A phenylalanine on a strand of prefoldin subunit beta, an archaeal chaperone subunit, marks this binding site. A leucine and a methionine lie nearby, and glutamate-rich helices flank the strands.

Target: MEKISKELQEKIQHLQILEQNLQNLLMQKQAFQFELNETENALAEVKKTKEDIFKLVGSIMLKASKEEIEQELSQKKDILSLRTKSIEKQESQIREATEKLREEVLKKIK

Starting minibinder: MSERLLDAFVAAFERNRGDPAMRRARRDFLRAVEEMRRTGRSTEPLLAAAGRFIHALAEANGQSSDGMIFTASDLARMVDRFAQ

Backbone model:
């Protein structure tokens, strides 16, 4: 039977925490990517449409200027792109830490 | 409005069918559409009812509704999905 030290138990627990943090981060990334896609779709539709455009402010729907909405959506797109890139950087850092810790655990078992 | 967002709104409604406020918001929206079709006027009541319904759906999804953009065609797509 293989013996599990206290040090190995702590590394395994830390690995589990890192993996949980990674899953939480991936859920956040998916939410931002969804919002970014919706913003890009809305911007494309606003550029093409001849219909009146309405903006929701709280629960109030207001007629909006096409030009103002294009500017607002473009700014929102840029912000969401930066947030997505920030999350991707965090994801890479957590994946690297997880892989290094996984290698340490494997060495202790072998 | 993308199909993915519309699907998310339908799912939010279905998860919240037991909430009287959600059912009332859907009812008011659909009733406002019928009134608009009957009179050819009354766009303001329709926009008010639509705004309240979409706000409720977005809240149920944990989304902010501020700044969401809609056309008349988008509202028609909602009618098609929520009247069935």
């Amino acid at each position: 039977m293989e013996k599990i030290s206290k040090e190995l138990q702590e590394k395994i627990q830390h690995l589990q925490i890192l993996e949980q943090n990674l899953q939480n981060l991936l859920m956040q990334k998916q939410a931002f990517q969804f919002e970014l896609n919706e913003t890009e779709n809305a911007l494309a539709e606003v550029k093409k449409t001849k219909e009146d455009i309405f903006k929701l402010v709280g629960s109030i729907m207001l007629k909006a200027s096409k030009e103002e909405i294009e500017q607002e959506l473009s700014q929102k797109k840029d912000i969401l792109s930066l947030r997505t890139k920030s999350i991707e950087k965090q994801e890479s850092q957590i994946r690297e830490a997880t892989e290094k810790l996984r290698e340490e655990v494997l060495k202790k078992i072998k | 409005m993308s199909e993915r967002l519309l699907d998310a709104f339908v799912a939010a409604f279905e998860r919240n069918r037991g909430d009287p406020a959600m059912r009332r918001a859907r009812r008011d929206f659909l009733r406002a559409v019928e009134e608009m079709r009957r009179t050819g006027r009354s766009t303001e009541p329709l926009l008010a009812a639509a705004g309240r319904f979409i706000h409720a759906l977005a809240e149920a999804n944990g989304q902010s509704s501020d700044g969401m953009i809609f056309t008349a065609s988008d509202l028609a797509r909602m009618v098609d999905r929520f009247a069935q």

That phenylalanine is target F54. Binder residues 67–70 form a strand that pairs with the backbone of target F54 and L56. The binder's third helix meets target F54, L56 and M61, and its first helix reaches target F34. None of these binders has been made or assayed; all structures and outcomes are computed.

Mutations always refer to the binder. Each variant is compared with the template, the best design so far.

## Variant 1: L47W+A50F+F70Y

All three original residues contact target M61; L47 also meets target F54, and F70 target L56. Predicted binding is reduced. The replacements keep these contacts, but binder S65 loses target L56 and G58. Together, the larger side chains may crowd the interface.

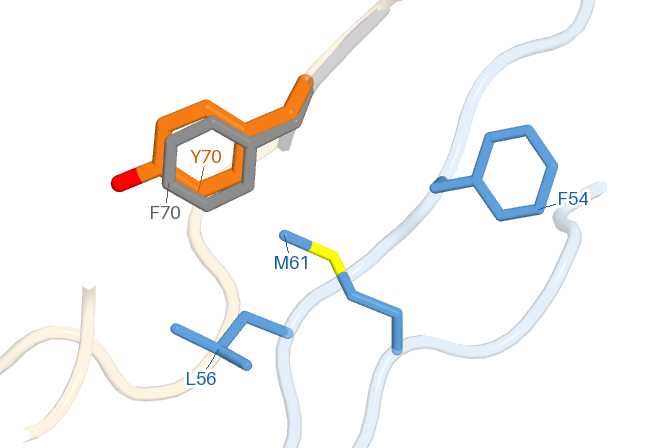
F70Y beside target F54, L56 and M61, with the old side chain gray, the new one orange and target residues blue. These views use one predicted model apiece and draw its polar contacts as dashes; only those that persist from model to model count as bonds in the text.

## Variant 2: I69G+D74A

Binder I69 rests against target K55, I69 and L73, while D74 sits near the like-charged target E45. Predicted affinity is much lower. G69 only grazes the target. Lost hydrophobic packing and a more flexible strand probably outweigh any relief of charge repulsion.

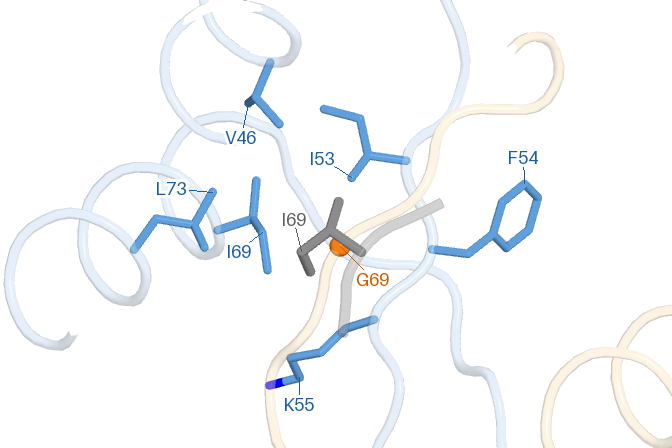
I69G with target V46, I53, F54, K55, I69 and L73.

## Variant 3: S2P+L5T

S2 hydrogen-bonds to target E38, and L5 lies against target F34. Predicted binding is essentially unchanged. Neither replacement holds a steady contact, while binder R4 trades target F34 for a salt bridge to E38. The lost contacts may be minor, or the bridge may compensate.

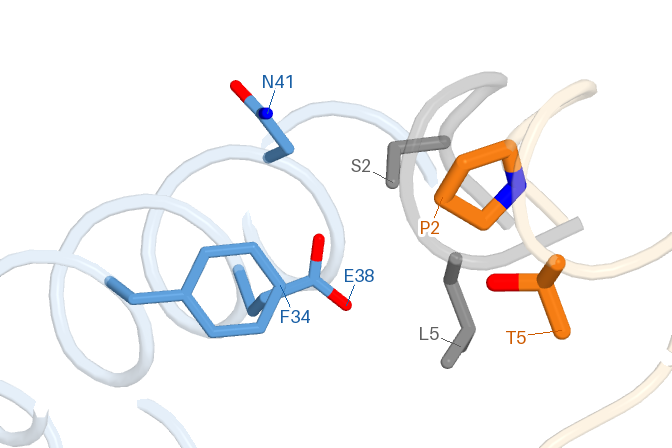
S2P+L5T near target F34, E38 and N41.

## Variant 4: L5E+R52V

L5 contacts target F34, and R52 brushes target S59. Predicted affinity stays about level. E5 lands near the like-charged target E38, and binder S2 loses its bond to that residue. Tolerance of both changes suggests that this edge contributes little.

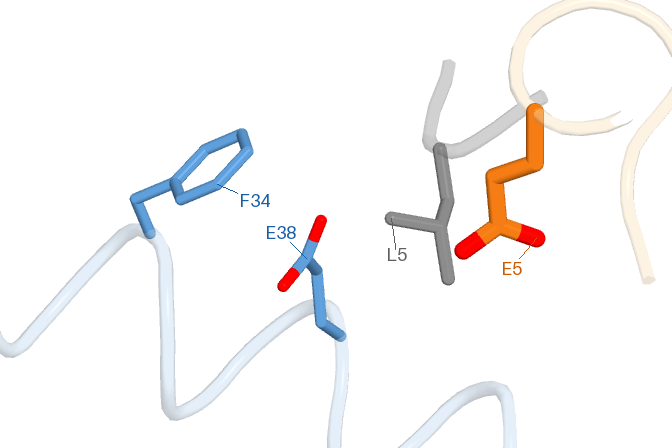
L5E beside target F34 and E38.

## Variant 5: L5I+A48G+I69E

L5 meets target F34, A48 grazes target S59, and binder I69 sits on target K55, I69 and L73. The variant is expected to be a far weaker binder. I5 has no steady contact. E69 touches target I53 and I69 but loses L73 and approaches E72. A carboxylate on a hydrophobic patch, near another negative charge, is the likeliest cause, though glycine may also loosen the third helix.

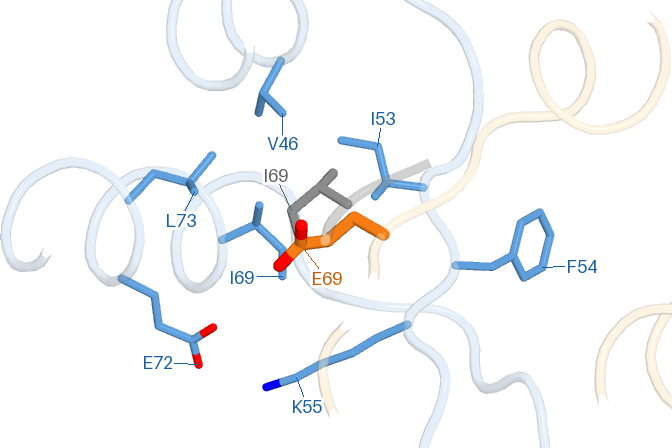
I69E among target V46, I53, F54, K55, I69, E72 and L73.

## Variant 6: I54K+D74F

I54 leans on target L56, and D74 lies near target E45. The pair is predicted to diminish binding greatly. The complex cannot be modelled with confidence, so the new contacts are unknown. Lysine may be costly against a hydrophobic surface, but D74F could also be responsible.

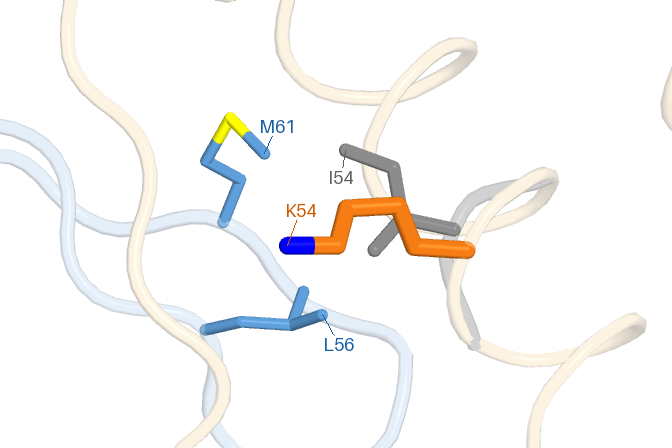
I54K with target L56 and M61, the variant superimposed on the earlier design's pose.

## Variant 7: L5V+Q63N

L5 rests on target F34, which Q63 scarcely reaches. Predicted binding is about the same. Both replacements leave F34. Binder S42 and L75 gain contact with target F54 while H55 loses target G58, so the shifts may balance.

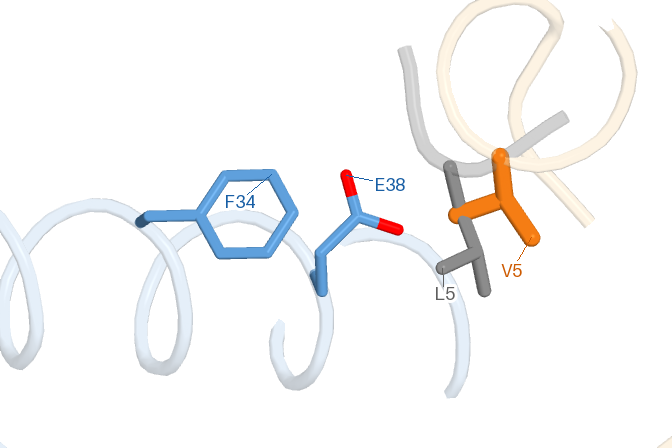
L5V near target F34 and E38.

## Variant 8: L5M+L47K

L5 contacts target F34, and L47 spans target F54 and M61. Predicted affinity hardly moves. M5 only brushes target E38, and K47 keeps F54 but loses M61. Lysine's aliphatic stem can probably replace part of the leucine while its charge stays in water.

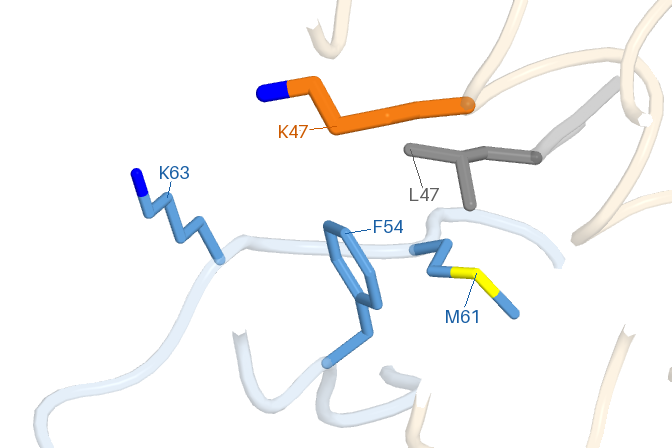
L47K beside target F54, M61 and K63.

## Variant 9: G67A+M68S

Both residues form backbone hydrogen bonds with target L56. The variant is predicted to bind more weakly. Those bonds persist, so the contacts do not explain the loss. Glycine may permit a backbone shape that alanine strains, or position 68 may need a longer side chain.

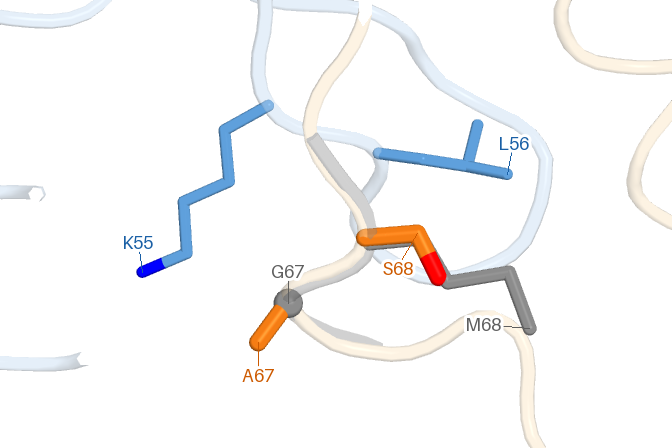
G67A+M68S alongside target K55 and L56.

## Variant 10: G67Y+I69Q+F70L

G67 pairs with target L56, binder I69 contacts target K55, I69 and L73, and F70 covers target L56 and M61. Predicted affinity is lower. Backbone pairing survives, but Q69 retains only target I69, and L70 loses the phenylalanine's side-chain contacts. Pairing alone appears insufficient without hydrophobic packing around it.

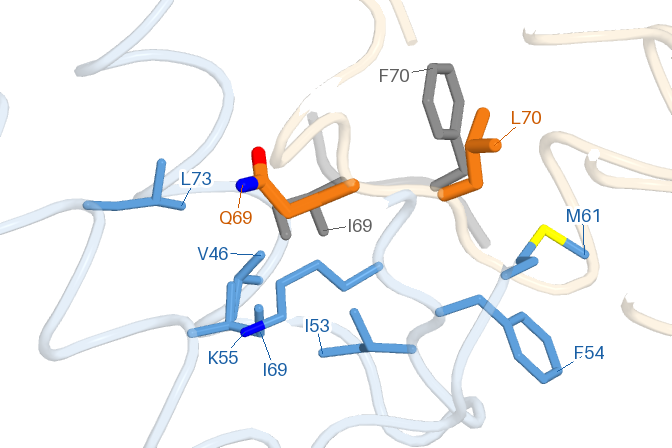
I69Q+F70L with target V46, I53, F54, K55, M61, I69 and L73.

## Variant 11: M1Q+L5I

The backbone of M1 hydrogen-bonds to target E45, and L5 meets target F34. Predicted binding is effectively unchanged. Q1 skims target E38, N41 and E45, and I5 has no lasting contact. This tolerance suggests that L5I was not the main liability in variant 5.

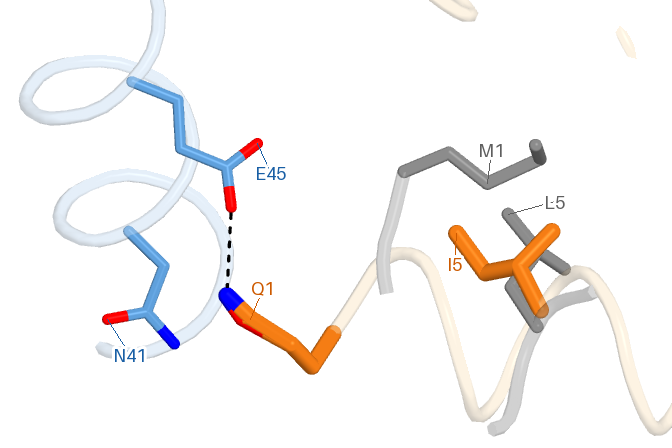
M1Q+L5I near target N41 and E45, the old binder superimposed on the new pose.

## Variant 12: R4K+R52N

R4 lies against target F34, and R52 grazes target S59. The variant is expected to bind about as well as the template. K4 keeps the F34 contact, plausibly through a similar aliphatic stem, and N52 remains marginal.

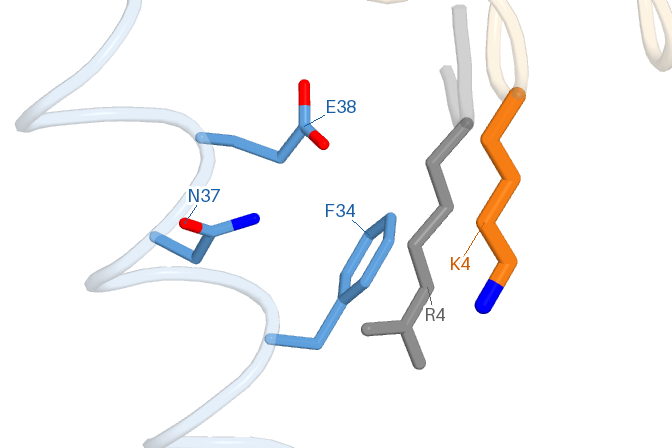
R4K beside target F34, N37 and E38.

## Variant 13: A8R+M68R

A8 has no steady target contact, and M68 pairs through its backbone with target L56. Predicted binding is improved, and this variant becomes the template. R8 reaches target F34, while R68 keeps the pairing and adds a salt bridge to target E35. Arginine's length and charge suit an aromatic ring among glutamates, although either mutation could account for the gain.

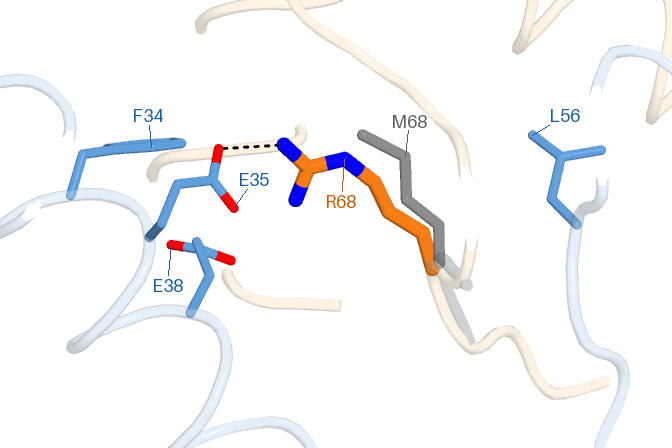
M68R with target F34, E35, E38 and L56.

## Variant 14: R4A+I54L+I69V

R4 contacts target F34, I54 target L56, and binder I69 target K55, I69 and L73. The combination is predicted to boost binding, and all three mutations pass into the template. A4 nearly leaves F34, L54 shifts to target M61, and V69 keeps target I69 and L73. Binder L5 gains target E38, and S42 gains target F54. Small hydrophobic adjustments may seat the binder better, but no mutation is isolated.

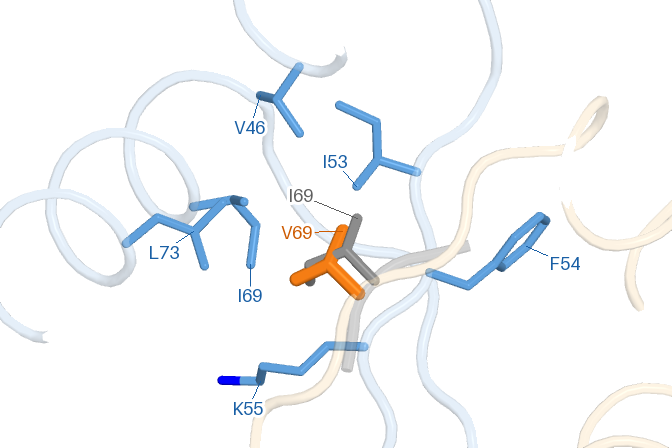
I69V among target V46, I53, F54, K55, I69 and L73.

## Variant 15: R8L+F70R

R8 rests on target F34, and F70 on target L56. The variant is expected to be a weaker binder. L8 still meets F34, but R70 loses L56, keeping only its backbone bond to target F54. Binder R68 now lies near the like-charged target K76. Losing the phenylalanine's packing is a plausible cause.

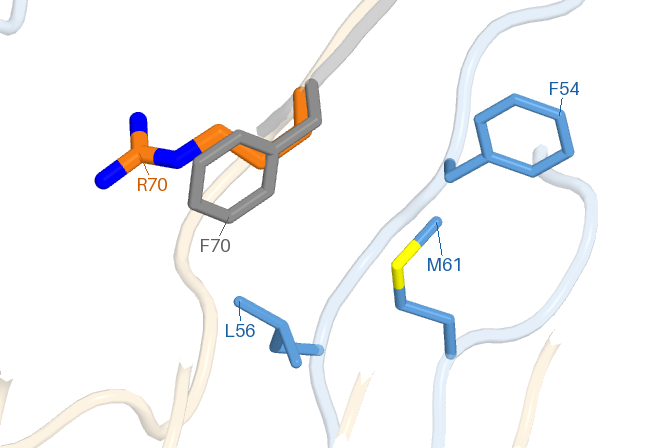
F70R beside target F54, L56 and M61.

## Variant 16: L47Y+V69F

L47 contacts target F54 and M61, and V69 contacts target I69 and L73. Predicted binding is sharply reduced. Both rings keep these partners, and F69 adds target I53, yet binder S42 loses target F54 and L5 loses target E38. The extra bulk may displace the binder; more contact need not mean a better fit.

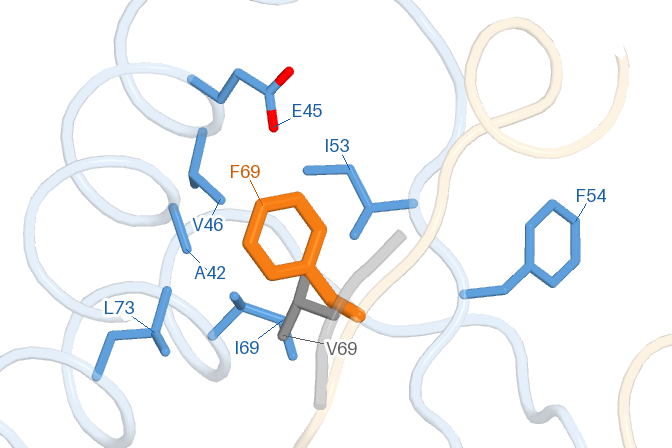
V69F with target A42, E45, V46, I53, F54, I69 and L73.

## Variant 17: M1I+L5S+A50R

M1 brushes target E38 and N41, L5 lies on target F34 and E38, and A50 grazes target M61. Predicted affinity is far lower. I1 makes no steady contact, S5 hydrogen-bonds to E38, and R50 presses on M61. Binder R68 loses its salt bridge to target E35. Because positions 1 and 5 tolerated earlier changes, a large, charged residue at 50 is the leading suspect.

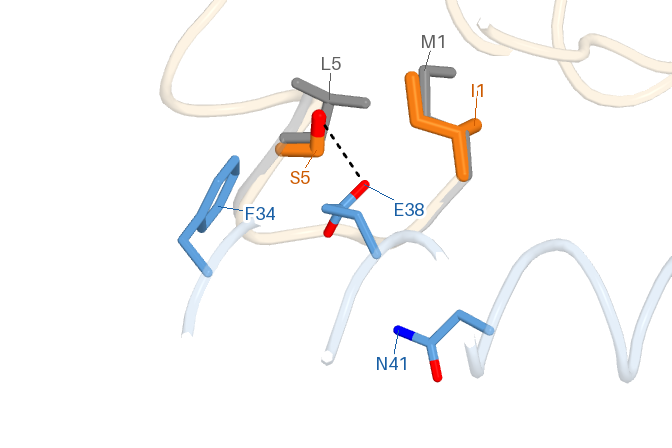
M1I+L5S near target F34, E38 and N41.

## What the target asks of a binder

The best design is variant 14, which carries R4A+A8R+I54L+M68R+I69V and is predicted to bind more tightly than the starting minibinder.

Final sequence: MSEALLDRFVAAFERNRGDPAMRRARRDFLRAVEEMRRTGRSTEPLLAAAGRFLHALAEANGQSSDGRVFTASDLARMVDRFAQ

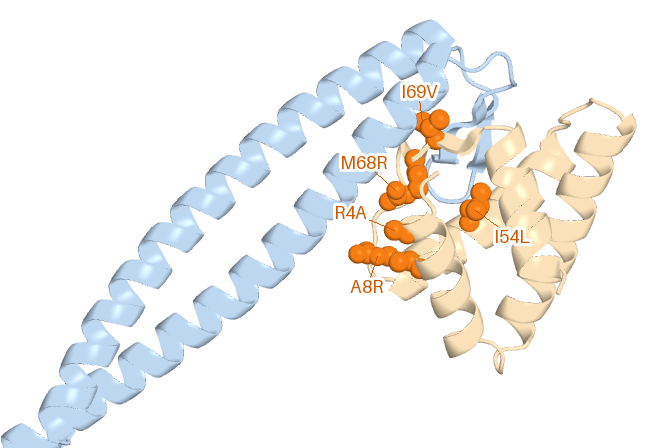
The final complex, with the target pale blue, the binder pale orange and side chains that differ from the start as orange spheres.

The predictions favor a binder strand paired with target F54 and L56, supported by closely fitting hydrophobic side chains. Position 69 does best with valine or isoleucine against target I69 and L73; variants with glycine, polar residues or phenylalanine there all fare worse. The same holds for every variant that replaces F70 or G67.

In the third helix, the predictions favor leucine or isoleucine at 54, alanine at 50, and leucine at 47, where lysine is also tolerated. Arginines at 68 and 8, facing target E35 and F34, are favored as a pair. Positions 1, 2, 4, 5 and 52 appear more forgiving.

The changes to avoid are aromatic rings at 47, bulk at 50, and charge at 54, 69 or 70, and replacing D74 shows no benefit. Because every variant combines mutations, these single-position preferences remain inferences.